Editing a nanobody against a DUF982 domain-containing protein

The target was a DUF982 domain-containing protein from the Rhizobium/Agrobacterium group.

Target sequence: MMVVPGDWMYGLEVWLPGQAHPVDVKSTNEASALLAERWPVTFGPAFEYALATCAAVTEGQLPAEEARQALVEAAIAVGIVCTQRVQGAPAAPRL

Starting nanobody, numbered sequentially along its chain: QVQLVESGGGLVQAGDSLRLSCAASGRTYDKEHSGWFRQALGKEREFVAVINLSGDITYYTDSVKGRFTISRDNAKNTVYLQMNSLKPEDTAVYYCARFVYYYDRSTGRLNIYDYWGQGTQVTVSS

All structures and binding effects described here were computed, not measured.

1. The first candidate combined Tyr59Phe in the binder's CDR2 with Tyr101Trp in CDR3 and was computed to be strongly unfavorable against the starting design, which remained the incumbent. Binder Tyr59 and Tyr101 had hydrogen-bonded to the target backbone at Val78 and Cys82, respectively. Losing their hydroxyls or adding a bulkier ring may have hurt, but the candidate could not be placed reliably.

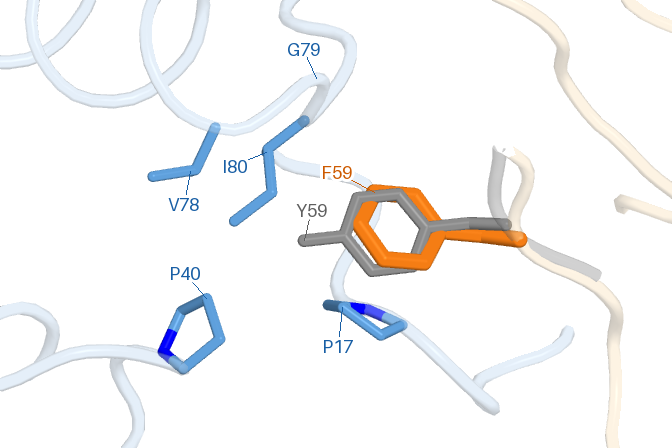
Tyr59Phe, with the old side chain in gray, the new one in orange, and target residues including Pro17, Val78 and Gly79 in blue. Throughout, dashed lines are the polar contacts of just the one model drawn; the discussion ignores those that don't recur across predictions.

2. Arg109Ile, in CDR3, was computed to be neutral and was not kept. Isoleucine lay against target Met9, Tyr10 and Glu65 as arginine had, suggesting that the positive charge was dispensable. Elsewhere, binder Asp62 lost its backbone hydrogen bond to target Gly18.

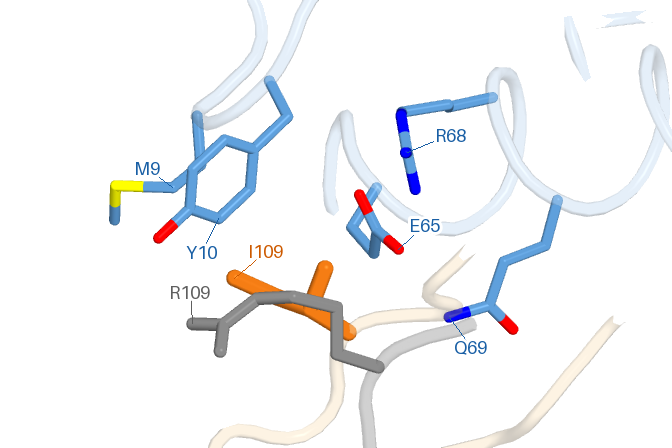
Arg109Ile beside target Met9, Tyr10 and Glu65.

3. Pairing Ile57His in CDR2 with Asn111His in CDR3 was computed to be unfavorable. Binder His57 still met target Val78, although a polar ring may suit that hydrophobic neighbor less well. Binder position 111 lost only a glancing contact with target Gln84, and neither edit could be blamed separately.

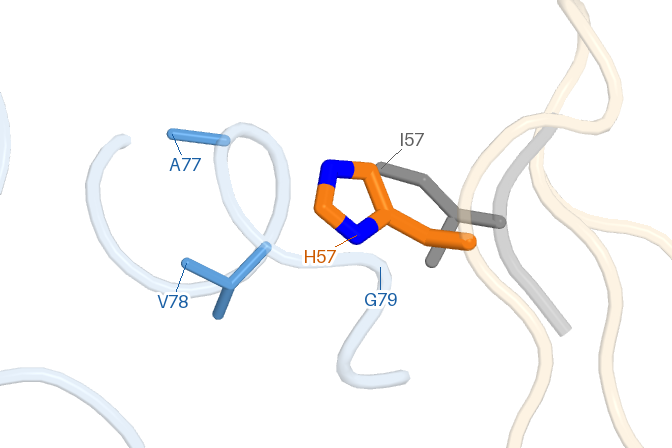
Ile57His near target Ala77, Val78 and Gly79.

4. The CDR3 edits Arg109Lys and Tyr115Ile were computed to be neutral, leaving the incumbent in place. Lysine merely brushed target Gln69, and isoleucine replaced a tyrosine that had hardly reached the target. The loop also lost hydrogen bonds to target Glu65, Arg68 and Gln69, which suggested that these contributed little.

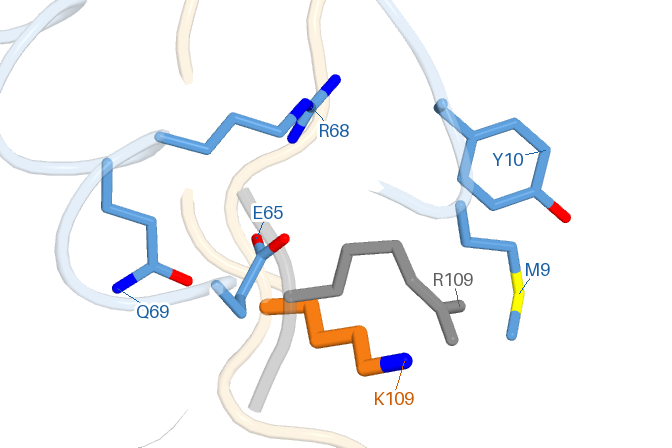
Arg109Lys with target Tyr10, Glu65 and Gln69.

5. Lys31Tyr, in CDR1, was computed to make little difference and was set aside. A salt bridge to target Glu73 gave way to faint contact with target Ile76. That ion pair was apparently not essential, as is common where water competes for the charges.

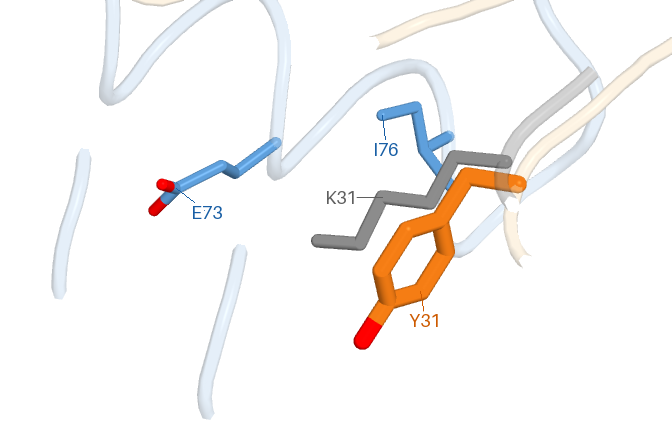
Lys31Tyr near target Glu73 and Ile76.

6. A candidate carrying Tyr101Val and Gly108Met, both in CDR3, was computed to be strongly unfavorable. Binder Tyr101 had rested on target Val72, Ile76 and Cys82, while the backbone of binder Gly108 had hydrogen-bonded to target Gln69. Valine's shorter reach or the loss of glycine's flexibility could have mattered, but no dependable model of the complex emerged.

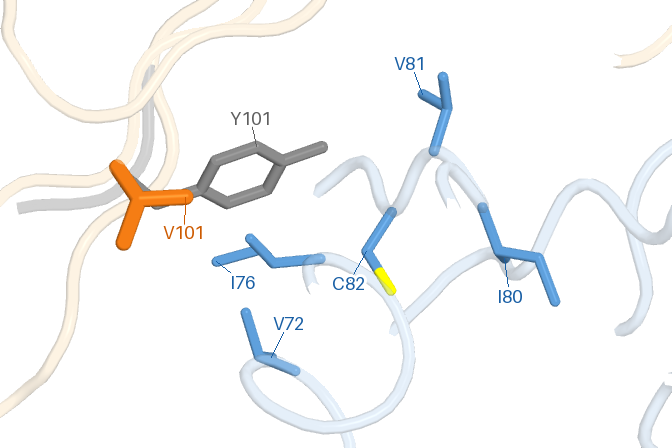
Tyr101Val with target Val72, Ile76 and Cys82.

7. Together, His33Leu in CDR1 and Arg109Ile in CDR3 were computed to be favorable, and this candidate became the incumbent. Leucine kept histidine's contacts with target Gly79 and Val81, though not Ile76, while isoleucine touched target Tyr10 and Glu65. Because Arg109Ile alone had been neutral, the gain probably came from leucine, which can cover a nonpolar patch without burying polar atoms.

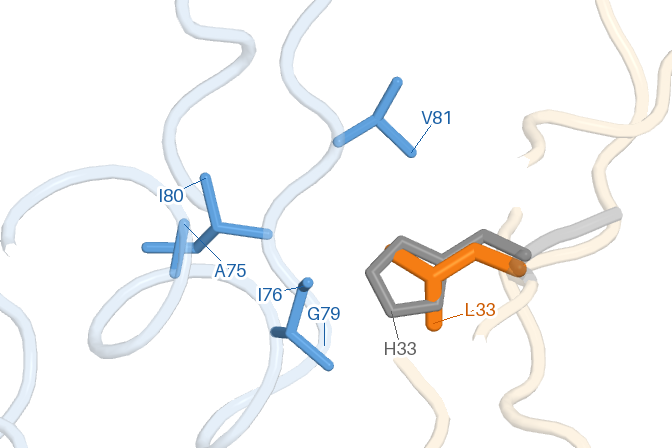
His33Leu beside target Ile76, Gly79 and Val81.

8. Tyr59Arg in CDR2 and Tyr103Arg in CDR3 were jointly computed to be favorable, and both were carried forward. Binder Arg59 stayed against target Pro17 and hydrogen-bonded to the backbone of target Gly79. Binder Arg103 retained tyrosine's contact with target Gln69, adding a hydrogen bond to it and a salt bridge to target Glu66. A positive charge plausibly suited this acidic stretch, though the edits' contributions were not separated.

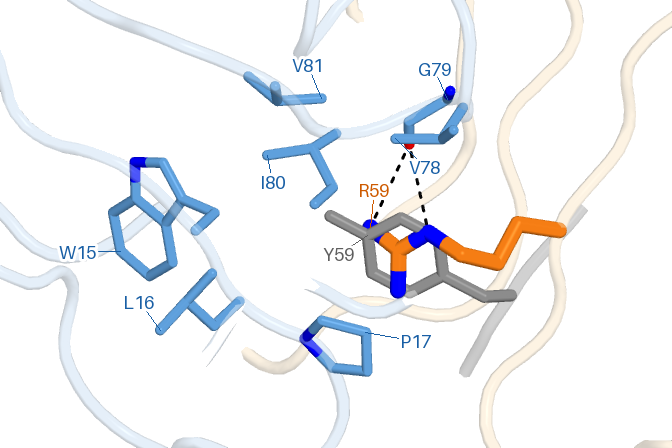
Tyr59Arg with target Pro17, Val78 and Gly79.

9. Tyr101Asp, in CDR3, was computed to be favorable and joined the incumbent. The local contacts did not explain this: tyrosine's packing on target Val72, Ile76 and Cys82 vanished along with its hydrogen bond, and aspartate sat near the similarly charged target Glu73. However, the binder shifted, and its framework Thr61 formed hydrogen bonds to the target backbone at Gly18 and Ala20. Removing the ring may have allowed a better overall fit.

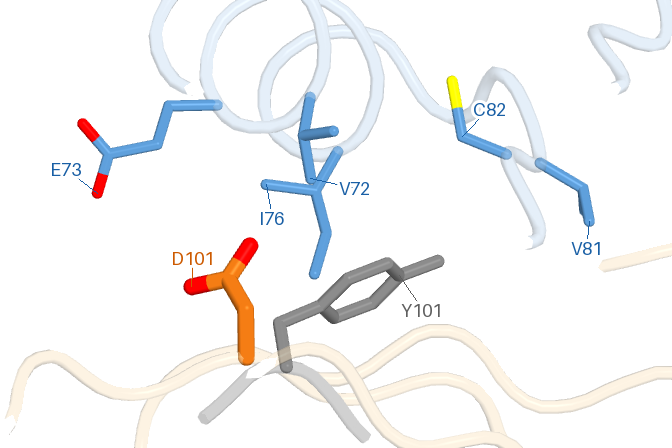
Tyr101Asp near target Val72, Glu73, Ile76 and Cys82.

10. The combination of Glu32Phe in CDR1 and Gly108Asn in CDR3 was computed to be unfavorable. Neither position did more than graze the target before or after. The cost was perhaps indirect, since binder Arg103 lost the salt bridge it had by then formed with target Glu73, and binder Thr61 lost its hydrogen bond to target Gly18.

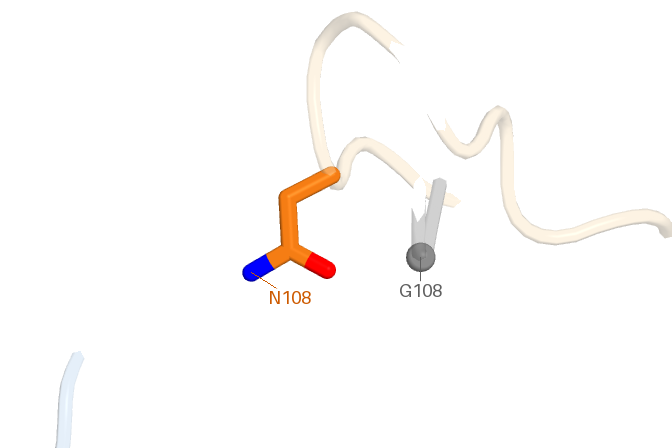
Gly108Asn, with the old binder laid onto the new pose and no target residue close enough to draw.

11. Leu33Ile, in CDR1, was computed to be strongly unfavorable. Leucine had come to contact target Ile76, Gly79, Ile80 and Val81, whereas isoleucine missed Ile80 and Val81. The binder moved, and its Thr61 lost the hydrogen bonds to the target backbone. Since isoleucine is similarly hydrophobic but branches closer to the main chain, shape appeared to matter here.

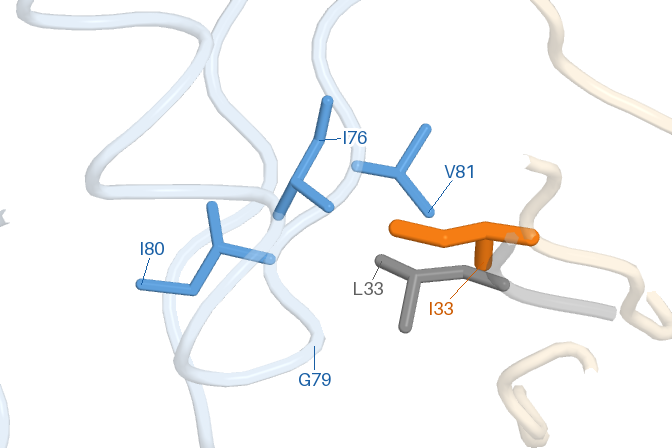
Leu33Ile with target Ile76, Gly79, Ile80 and Val81.

12. Made together in CDR3, Arg103Asn and Leu110Ala were computed to be unfavorable. Asparagine offered target Glu73 a hydrogen bond in place of a salt bridge. Alanine still touched target Gln69 but lacked leucine's reach to target Val72 and Glu73. Either shortening could have been responsible.

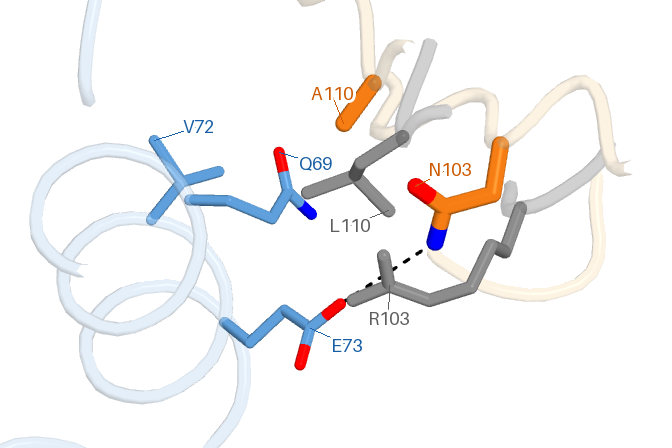
Leu110Ala and Arg103Asn beside target Gln69, Val72 and Glu73.

13. Arg59Tyr in CDR2 and Asp101Tyr in CDR3, both returns to starting residues, were computed to be unfavorable. Binder Tyr101 recovered its original contacts, while binder Tyr59 touched target Pro17 instead of Pro40, Val78 and Gly79. The pose changed, separating binder Lys31 and Leu33 from target Ile76. The restored packing seemingly did not repay the losses elsewhere.

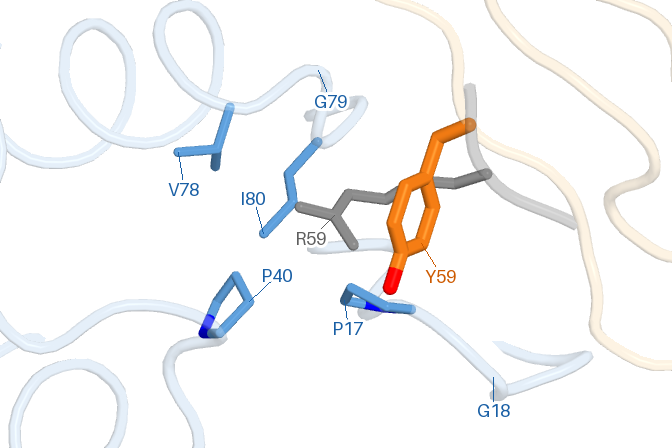
Arg59Tyr near target Pro17, Pro40, Val78 and Gly79.

14. The CDR3 edit Ile109Tyr was computed to be unfavorable. Isoleucine had no lasting target contact in the incumbent, and tyrosine reached target Tyr10 and Glu65. Yet binder Lys31 and Thr61 lost their packing against target Ile76 and Ala20, respectively, so the added contact may have disturbed more useful ones.

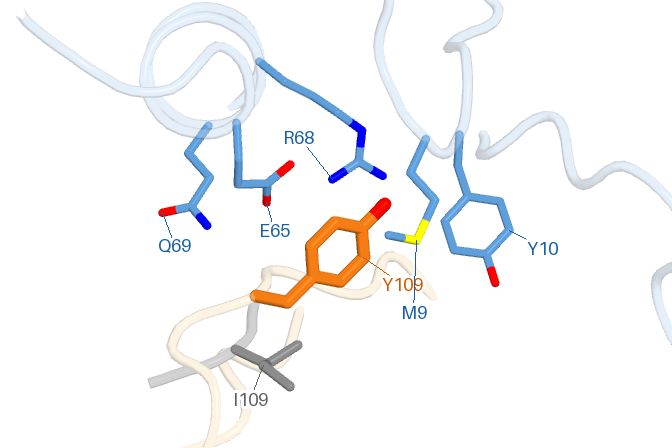
Ile109Tyr with target Met9, Tyr10 and Glu65, the old binder superimposed on the new pose.

15. Arg103Tyr, a reversion in CDR3, was computed to be unfavorable. Tyrosine leaned on target Gln69 without arginine's hydrogen bond to that residue or its salt bridge to target Glu73. This single edit supported a predicted preference for arginine, probably for its charge and reach.

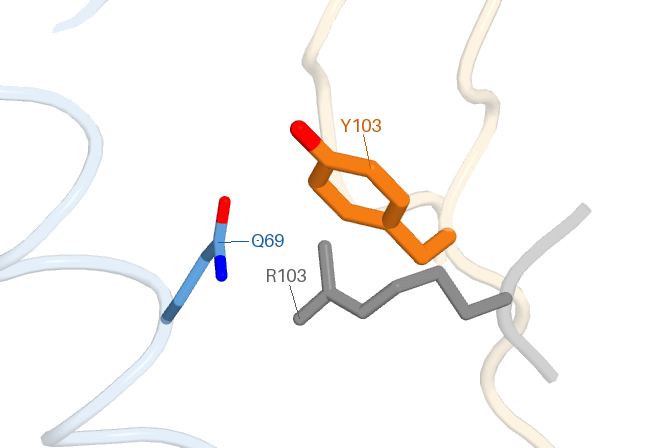
Arg103Tyr beside target Gln69, with the old binder laid onto the new pose.

16. With Leu33Tyr in CDR1 and Asp101Tyr in CDR3, the candidate was computed to be strongly unfavorable. The tyrosines hydrogen-bonded to the target backbone at Ile76 and Cys82, respectively, but the binder shifted, its Ile57 leaving target Val78 and its Arg59 leaving target Pro40. The larger rings may have been incompatible with the incumbent's pose.

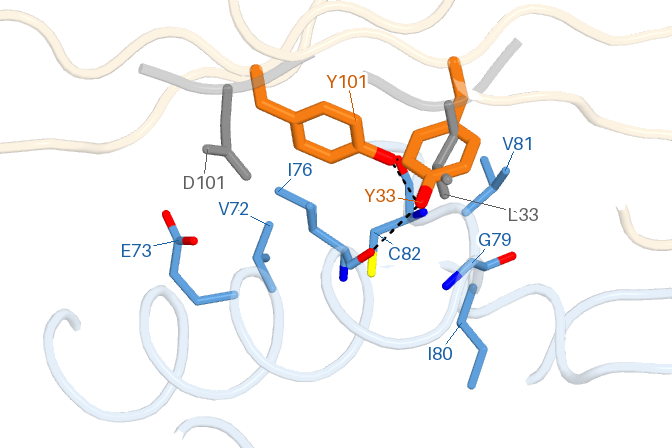
Leu33Tyr and Asp101Tyr with target Val72, Ile76, Val81 and Cys82.

17. Leu33Gly in CDR1 and Arg103Leu in CDR3 were together computed to be strongly unfavorable. These edits removed both the side chain that had covered the patch around target Val81 and the charge that had paired with target Glu73. No reliable binding arrangement was predicted, and either loss could have contributed.

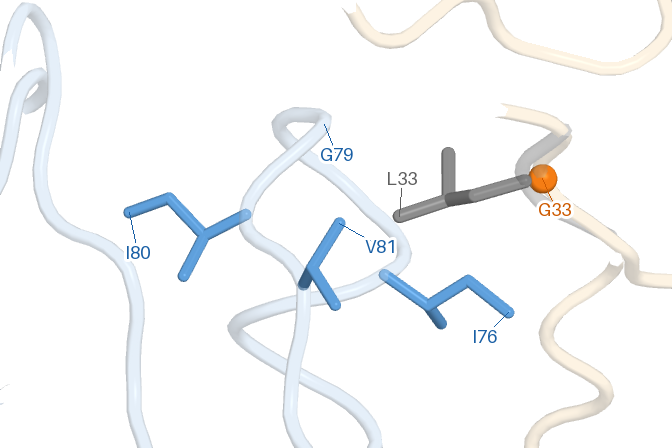
Leu33Gly near target Ile76, Gly79 and Val81, with the candidate laid onto the earlier design's pose.

The best design was candidate 9, which carried His33Leu, Tyr59Arg, Tyr101Asp, Tyr103Arg and Arg109Ile. It was computed to be far more favorable than the start, with a confidently predicted interface.

Final sequence: QVQLVESGGGLVQAGDSLRLSCAASGRTYDKELSGWFRQALGKEREFVAVINLSGDITRYTDSVKGRFTISRDNAKNTVYLQMNSLKPEDTAVYYCARFVDYRDRSTGILNIYDYWGQGTQVTVSS

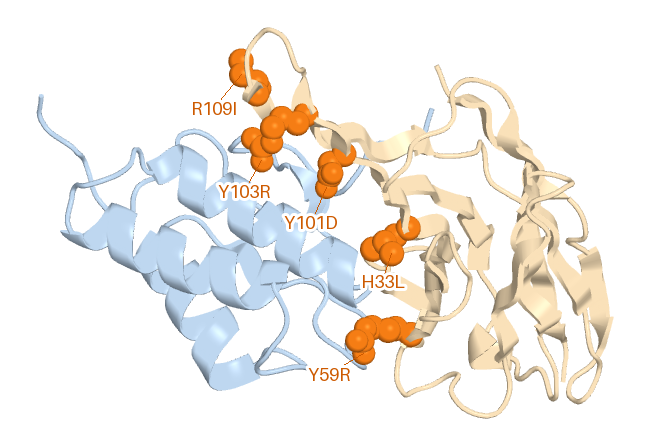
The final complex, with the target in pale blue, the binder in pale orange, and side chains that differ from the start as orange spheres.

The predictions favored a binder that covered the target's nonpolar stretch from Ile76 to Val81, with leucine at binder position 33 alongside the binder's Val50, Ile57 and Phe99. Against the target helix bearing Gln69, Val72 and Glu73, they favored a long, positive arginine at binder position 103, accompanied by binder Leu110. Aspartate was preferred to tyrosine at binder position 101, perhaps for the pose it permitted, while binder Arg59 bonded to the target backbone but was never tested alone. The framework also took part, with binder Phe37 and Phe47 against target Trp15, and binder Thr61 and Asp62 hydrogen-bonded to the target loop around Gly18.

The predictions argued against isoleucine at binder position 33 and, less directly, against tyrosine or glycine there, which appeared only in paired edits. They also disfavored tyrosine at binder positions 101, 103 and 109, where packing gained by the ring came with contacts lost elsewhere.